# Fitting a minibinder to a heavy-metal-associated domain

An arginine sits on one of the target's strands, its positive charge flanked in the sequence by a glutamate and a short hydrophobic stretch. The rest of the site includes a helix rich in glutamates and the loop that follows it. The target is a heavy-metal-associated domain-containing protein from Cytobacillus, possibly just one domain of it, and the binder is a helical minibinder of 93 residues.

Target sequence: MSETTLHIKGMTCEKCVEAIENSLLAINGVERALVDLNEETAVVQYDQNQVKEQQLKDAVQNTGYQLGQ

Starting binder: HNLHRPITEAAAEEMIGVLDKFFKKVEKYADDPEAREILADMEEFMDRLENEPLKLIEVMSMYQGIDRKLDKVNPEIASELAREMVKLIKAEM

Folding the sequences together gives this model.
Amino acid sequence: MSETTLHIKGMTCEKCVEAIENSLLAINGVERALVDLNEETAVVQYDQNQVKEQQLKDAVQNTGYQLGQ
Amino acid sequence: HNLHRPITEAAAEEMIGVLDKFFKKVEKYADDPEAREILADMEEFMDRLENEPLKLIEVMSMYQGIDRKLDKVNPEIASELAREMVKLIKAEM
């Protein structure tokens, strides 16, 4: 079980948070996804044997948000 | 997966049981205004699970809102809730 923190540019609303969390949680192998609007982060707990970090990044980008460093 | 389909009645009943168990755990923190907000959210979620066929996406959104708030109050309880609720959510996918 692995954990990563994704930095997400431009999150400004709770609906955006929900969209990102739901998109991440829907991925097979993702066990938990918590987005913090103030920190502009998503902390994702996942099974590295089922999902790779790039898939998590792609899911966030597919919701319309850019990732930071 | 079709996140817009209603969850099964069986899943709703299991989720109500989990939420009620964790409601009782969160009640111990009721002096904290954030915990009272979480309790209200849990009651609303259980009421909706009992009274209407919630879509999976709606279940996910309501659960995620509670997880986010509960993690700030007591991250260990939030992690325990996540293990039980996410298992049920994933089974409906």

All structures and binding outcomes here are computational estimates, and none has been measured.

The arginine is the target's Arg32. At the start, the binder's third helix runs past the target's Val17, Glu21, Asn22 and Leu25 and reaches Arg32 and Leu34. Its fourth helix lies against Leu25, the nearby loop and the start of the strand. Every mutation below is in the binder, and each candidate is made from the best design so far and compared with it.

## 1. E34K

The binder's Glu34, in its second helix, has no steady contact with the target. How should E34K rank against the starting design?

Prediction: Above it, so E34K is carried forward.

Lys34 makes no steady contact either. A more positive binder might suit this acidic target, but the contacts themselves offer no explanation.

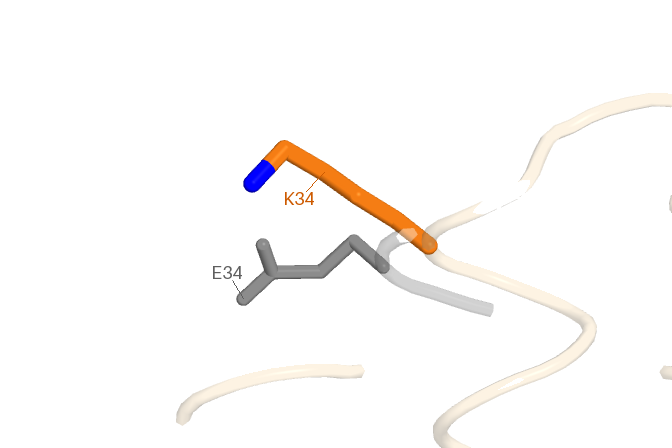
E34K, with no target residue near enough to draw; close-ups show the old side chain in gray, the new in orange and target residues in blue. Dashes in these pictures mark polar contacts in a single prediction; a bond that most other predictions lack is treated as absent in the text.

## 2. Q64Y

Gln64, in the binder's third helix, rests against the target's Glu21. Does Q64Y leave binding intact?

Prediction: No, it severely impairs binding and is dropped.

Tyr64 touches the target's Glu21 and Leu25 and hydrogen-bonds to Asn22. Around it, the binder's Ile57 and Ser61 leave Asn22, Met60 leaves Leu25, and Ser61 and Arg68 find new partners. The bulky ring probably gains its contacts by shifting the helix out of a better fit.

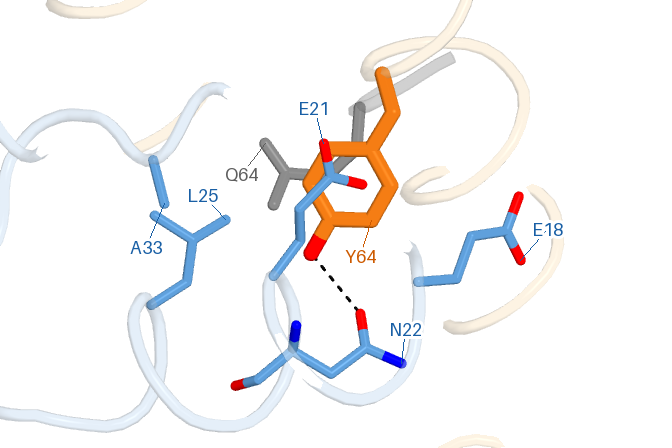
Q64Y with the target's Glu18, Glu21, Asn22, Leu25 and Ala33.

## 3. I57Q

Ile57, early in the binder's third helix, lies against the target's Asn22. A colleague expects I57Q to bind more poorly. Is that so?

Prediction: Yes, binding is weaker, and Ile57 stays.

Gln57 only grazes Asn22. The binder's Arg68 also loses its packing against Val17 and Glu21, and Lys90 against Leu25. A branched hydrophobic side chain seems to steady this end of the interface better than a flexible amide.

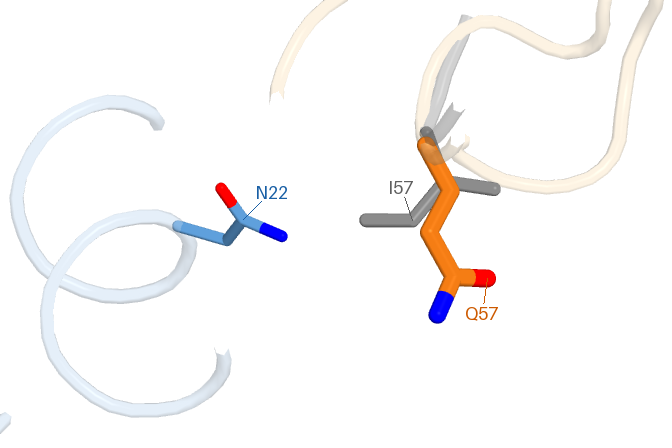
I57Q beside the target's Asn22.

## 4. K87R

Lys87, in the binder's fourth helix, has no lasting target contact. How does K87R alter recognition of the target?

Prediction: Recognition improves, and K87R is kept.

Arg87 also has no lasting partner on the target and carries the same charge. The contacts do not account for the gain.

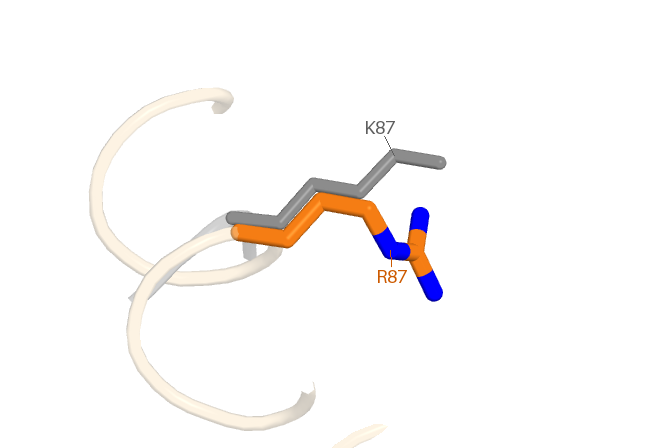
K87R, with no target residue close enough to show.

## 5. R68Y

Arg68, in the binder's third helix, lies against the target's Val17 and Glu21 and forms a salt bridge with the latter. Where should R68Y rank against the best design so far?

Prediction: Far below it, so Arg68 remains.

Tyr68 settles against the target's Leu34 and Asp36 instead. The binder's Ile57 and Ser61 lose Asn22, and Met60 loses Ala26. Arginine offers a long stem for packing and a positive tip for the acidic helix, a combination that tyrosine apparently cannot replace.

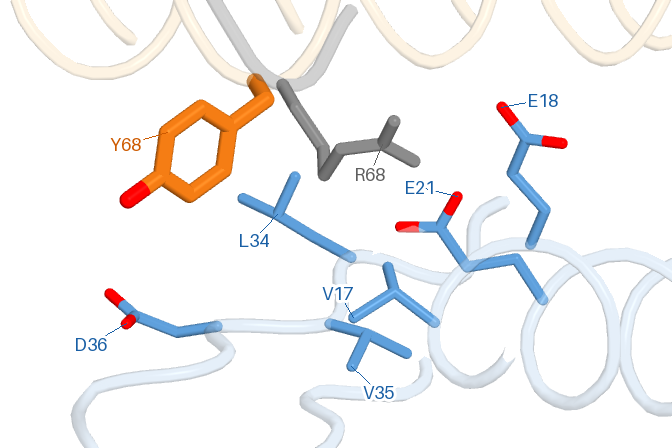
R68Y with the target's Val17, Glu18, Glu21, Leu34, Val35 and Asp36.

## 6. K72E

Lys72, late in the binder's third helix, forms a salt bridge with the target's Asp36. Does binding survive K72E unharmed?

Prediction: No, it is greatly weakened, and the mutation is discarded.

Glu72 finds no steady partner, and the binder's Arg68 stops packing against Val17 and Glu21. Reversing the charge probably turns attraction to Asp36 into repulsion.

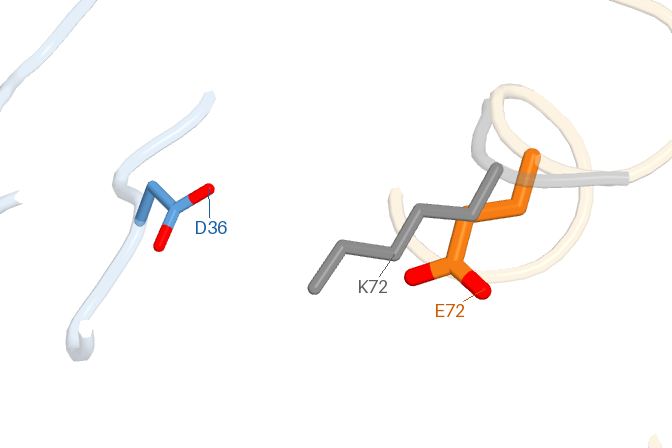
K72E near the target's Asp36.

## 7. D71N

Asp71, in the binder's third helix, forms a salt bridge with the target's Arg32 and touches Leu34. Is a colleague right to expect poorer binding from D71N?

Prediction: No, it binds more strongly, and D71N is carried forward.

Asn71 still touches Leu34 and now meets Arg32 through a hydrogen bond. The binder's Asp67 already pairs with that arginine, so another negative charge may add little. A neutral amide of similar shape may also be easier to bury beside a leucine.

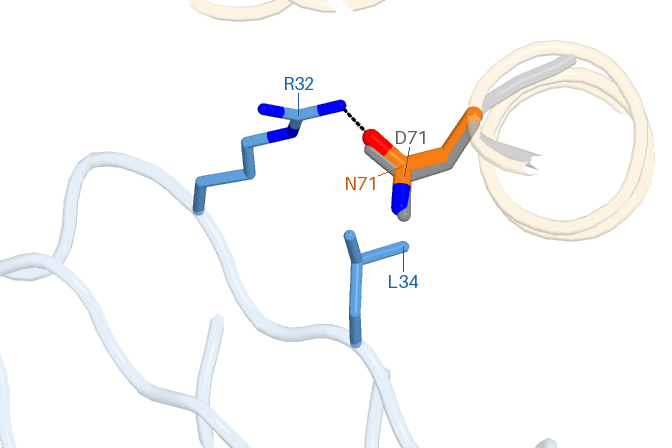
D71N with the target's Arg32 and Leu34.

## 8. G17A/F23Y/G65K/N71D

The binder's Gly17 and Phe23, in the first helix, and Gly65, in the third, have no steady target contacts. Asn71 hydrogen-bonds to the target's Arg32 and touches Leu34. What does G17A/F23Y/G65K/N71D do to recognition?

Prediction: Recognition is about the same, and the best design so far stands.

Asp71 regains the salt bridge and keeps Leu34, while the other new residues make no steady contact. The binder's Ser61 picks up the target's Glu18. Since asparagine was favored at position 71 when changed alone, the other mutations may offset its loss, though none can be singled out.

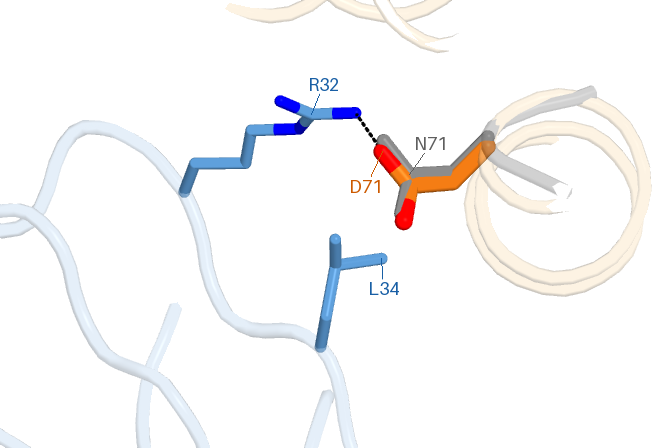
The N71D mutation of this candidate, with the target's Arg32 and Leu34.

## 9. Q64N

The binder's Gln64 still leans on the target's Glu21. How should the shorter amide of Q64N rank against the best design so far?

Prediction: Below it, so the mutation is not kept.

Asn64 retains Glu21 and adds a hydrogen bond to the target's Asn22, so the contacts do not explain the decline. As with tyrosine here, an extra hydrogen bond is no guarantee of a better predicted result.

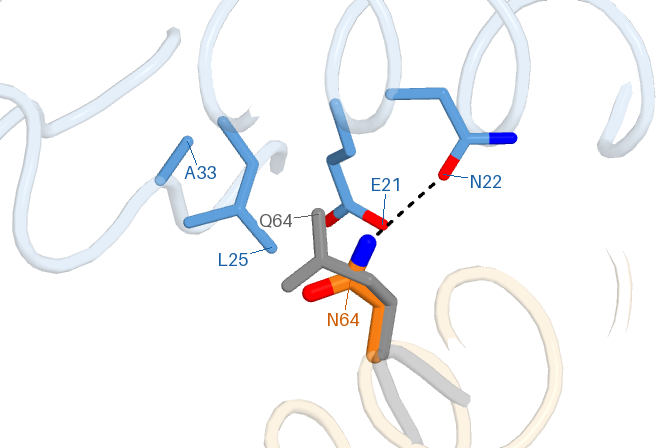
Q64N with the target's Glu21, Asn22, Leu25 and Ala33.

## 10. N71L

The binder's Asn71 hydrogen-bonds to the target's Arg32 while touching Leu34. Does N71L preserve binding?

Prediction: No, it fares far worse, and Asn71 stays.

The candidate has no reliably modelled binding position, so its contacts cannot be read. Aspartate and asparagine both offer Arg32 an oxygen, which leucine lacks. That suggests a need for a polar partner here, even with the hydrophobic Leu34 alongside.

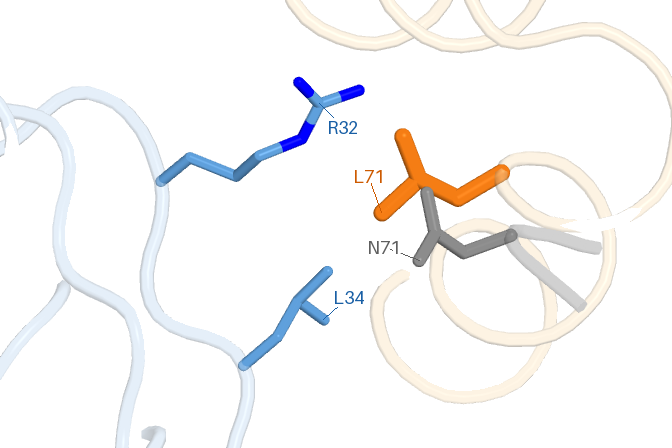
N71L with the target's Arg32 and Leu34.

## 11. K21E/I38T/Q64G/L81F

The binder's Lys21, Ile38 and Leu81, in the first, second and fourth helices respectively, make no steady target contact. Gln64 rests against the target's Glu21. A colleague suspects that K21E/I38T/Q64G/L81F will bind less well. Does the suspicion hold?

Prediction: No, binding is stronger, and all four mutations are carried forward.

Gly64 only brushes the target's Glu21, the other new residues have no steady contacts, and the binder's Met60 loses Ala26. Removing the side chain at position 64 might let the helices sit more comfortably together, but the gain belongs to the whole set.

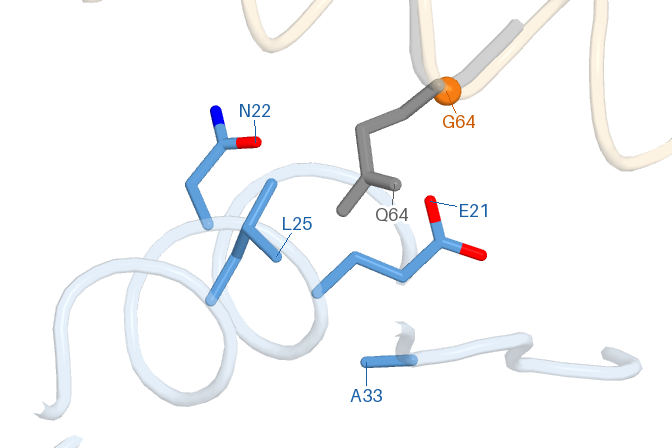
The Q64G mutation of this candidate, with the target's Glu21, Asn22, Leu25 and Ala33.

## 12. P53A

Pro53 lies in the loop before the binder's third helix, without a steady target contact. How does P53A affect recognition?

Prediction: Recognition improves, and P53A joins the design.

Ala53 makes no steady contact either. Releasing proline's backbone constraint may help the next helix settle, although nothing in the contacts confirms this.

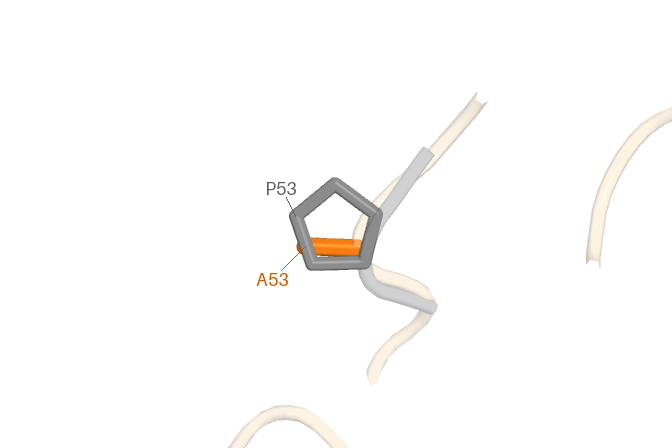
P53A, with no target residue within drawing range.

## 13. K72M

The binder's Lys72 pairs with the target's Asp36. Where does K72M, similar in length but uncharged, rank against the best design so far?

Prediction: Below it, so Lys72 is retained.

Met72 has no steady target contact, and the binder's Ile57 slips off Asn22. Together with K72E, this suggests that the positive charge matters: removing it carries a predicted cost, and reversing it a large one.

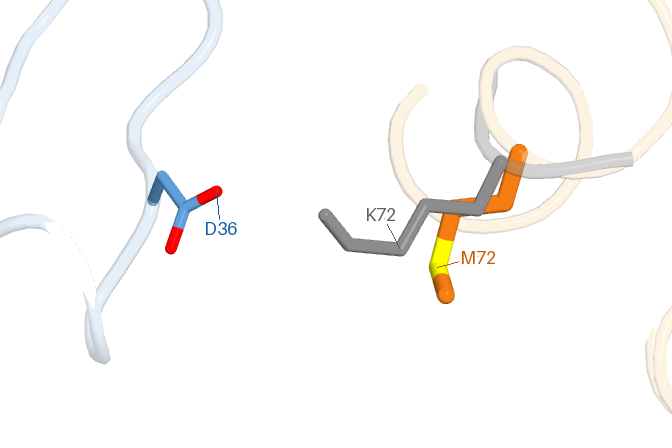
K72M near the target's Asp36.

## 14. S61T

Ser61, in the binder's third helix, hydrogen-bonds to the target's Asn22. Does S61T leave binding intact?

Prediction: Yes, essentially untouched. With no clear gain, Ser61 stays.

Thr61 keeps the hydrogen bond and also touches the target's Glu18. The shared hydroxyl probably does the useful work, with room to spare for a methyl group.

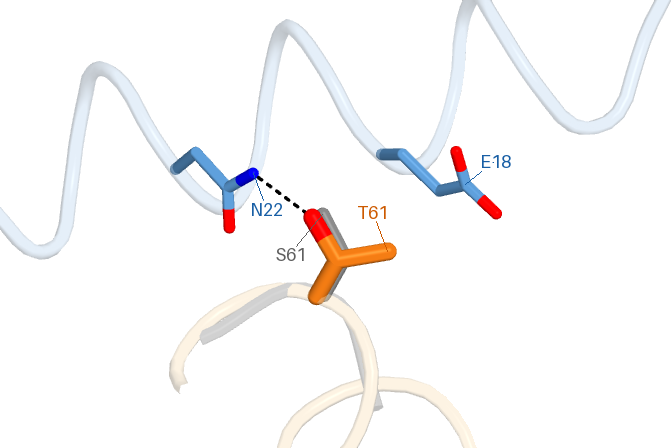
S61T with the target's Glu18 and Asn22.

## 15. D67L

Asp67, in the binder's third helix, forms a salt bridge with the target's Arg32 and lies against Leu34. Would you agree with a colleague who expects D67L to weaken binding?

Prediction: Your colleague is right, and by a wide margin. Asp67 stays.

No dependable arrangement of the complex emerges. Leucine might suit Leu34, but it cannot pair with Arg32, and that loss is the likely cause.

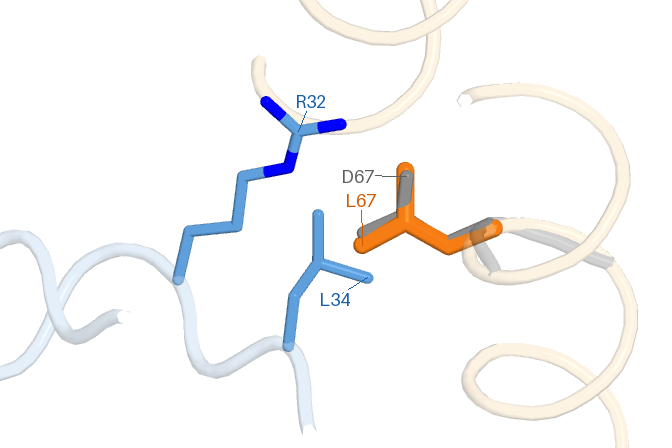
D67L laid onto the earlier design's pose, with the target's Arg32 and Leu34.

## 16. Y63E

In the best design so far, Tyr63 of the third helix rests on the target's Leu25. How does Y63E change recognition?

Prediction: Recognition worsens sharply, and Tyr63 is kept.

The candidate cannot be placed on the target with confidence. Glutamate probably fails as a cover for the hydrophobic Leu25, and losing the ring may also disturb the binder's own packing.

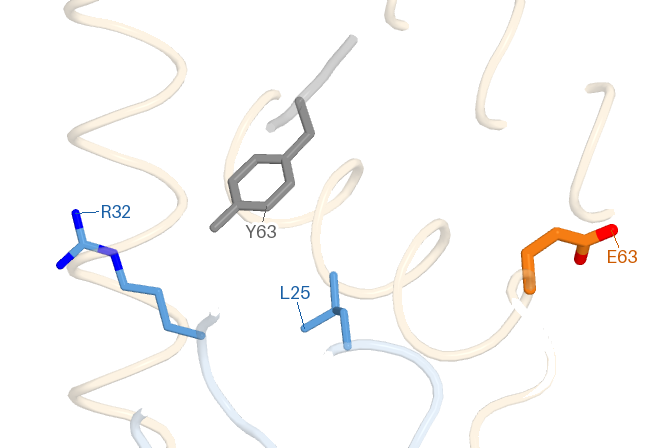
Y63E superimposed on the earlier design's pose, with the target's Leu25 and Arg32.

## 17. A53P/G64Q/N71D/F81L

The binder's Ala53 and Phe81 have no steady target contacts. Gly64 skims the target's Glu21, and Asn71 meets Arg32 and Leu34. How should A53P/G64Q/N71D/F81L, which restores the starting residues at these positions, rank against the best design so far?

Prediction: Far below it, so none of these reversions is kept.

Gln64 lies against Glu21 and hydrogen-bonds to the backbone of the target's Ala33, while Asp71 recovers its salt bridge. Pro53 and Leu81 have no steady contacts. Meanwhile, the binder's Tyr63 leaves Leu25, and Arg68 loses Leu34 and a salt bridge with Glu14. These losses may outweigh the new polar contacts. The result agrees with the earlier single mutations at positions 53 and 71, but the blame cannot be apportioned.

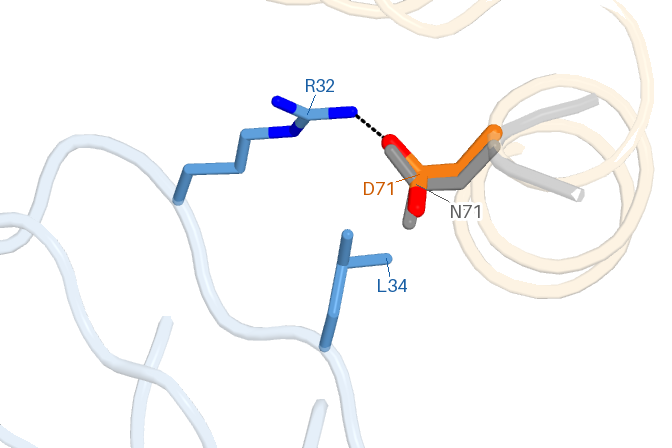
The N71D mutation within this candidate, with the target's Arg32 and Leu34.

## 18. V86H

Val86, in the binder's fourth helix, nestles against the target's Leu25 and Glu31. Does binding hold up under V86H?

Prediction: No, it is impaired, and Val86 stays.

His86 touches Glu31 and hydrogen-bonds to its backbone, but gives up Leu25. The binder's Lys90 loses its packing on Leu25 and its hydrogen bond to the Val30 backbone, and Arg68 leaves Leu34. A compact hydrophobic residue seems to seat this helix better than a larger polar ring.

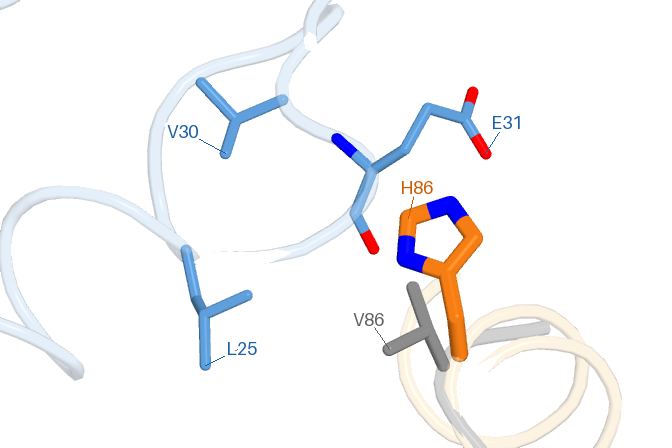
V86H with the target's Leu25, Val30 and Glu31.

## 19. D67Y

The binder's Asp67 pairs with the target's Arg32 and touches Leu34. A colleague thinks D67Y will bind more poorly. Is that a fair expectation?

Prediction: Yes, binding is much weaker, and the mutation is dropped.

As with leucine, no trustworthy docked position is found. An aromatic ring can in principle stack against arginine, but both replacements add bulk and remove charge, which suggests that this spot needs a small acidic residue.

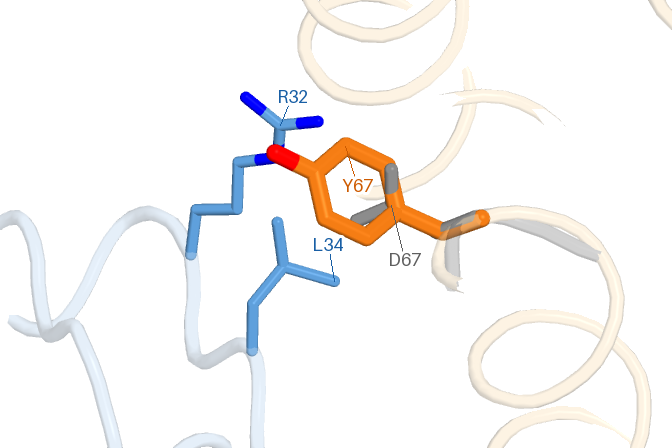
D67Y placed on the earlier design's pose, with the target's Arg32 and Leu34.

## The best design overall

The best design is candidate 12, which carries K21E/E34K/I38T/P53A/Q64G/D71N/L81F/K87R. It is predicted to bind far better than the starting design, and its interface is modelled with confidence.

Final binder: HNLHRPITEAAAEEMIGVLDEFFKKVEKYADDPKARETLADMEEFMDRLENEALKLIEVMSMYGGIDRKLNKVNPEIASEFAREMVRLIKAEM

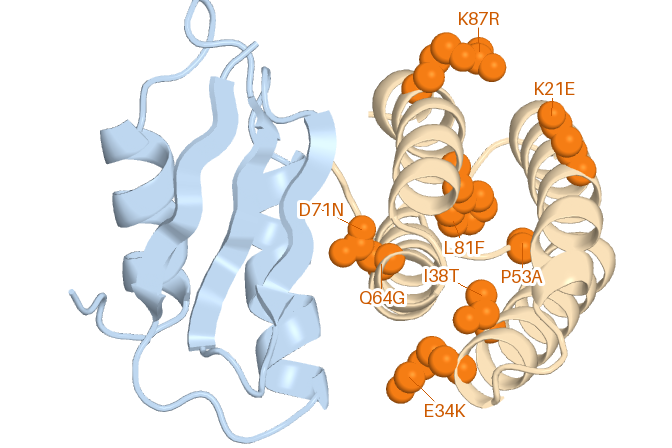
The final complex, with the target in pale blue, the binder in pale orange and side chains that differ from the start as orange spheres.

## What this target wants from a binder

Facing the target's Arg32 and Leu34, the predictions favor aspartate at binder position 67 and a neutral, polar asparagine at 71. Facing its acidic residues, they favor positive charges: Arg68 reaches Glu14 and Glu21 while lying against Val17 and Leu34, and Lys72 pairs with Asp36.

Around the target's Leu25, they favor hydrophobic cover from the binder's Tyr63 and compact Val86. At Asn22, they favor Ile57 for packing and serine or threonine at 61 for a hydrogen bond. The binder's Met60, Ala82 and Met93 add packing, and Lys90 hydrogen-bonds to the backbone of the target's Leu25, Ile27 and Val30, though these positions are never varied.

Away from the interface, the predictions favor Lys34, Ala53 and Arg87 in the binder, for reasons the contacts leave open. Glycine at 64 is supported only as part of a set.

The predictions argue against leucine or tyrosine at 67, leucine at 71, loss of the positive charge at 68 or 72, and tyrosine or asparagine at 64. They also disfavor glutamine at 57, glutamate at 63 and histidine at 86. On this target, a new hydrogen bond is worth judging alongside whatever the neighboring residues lose.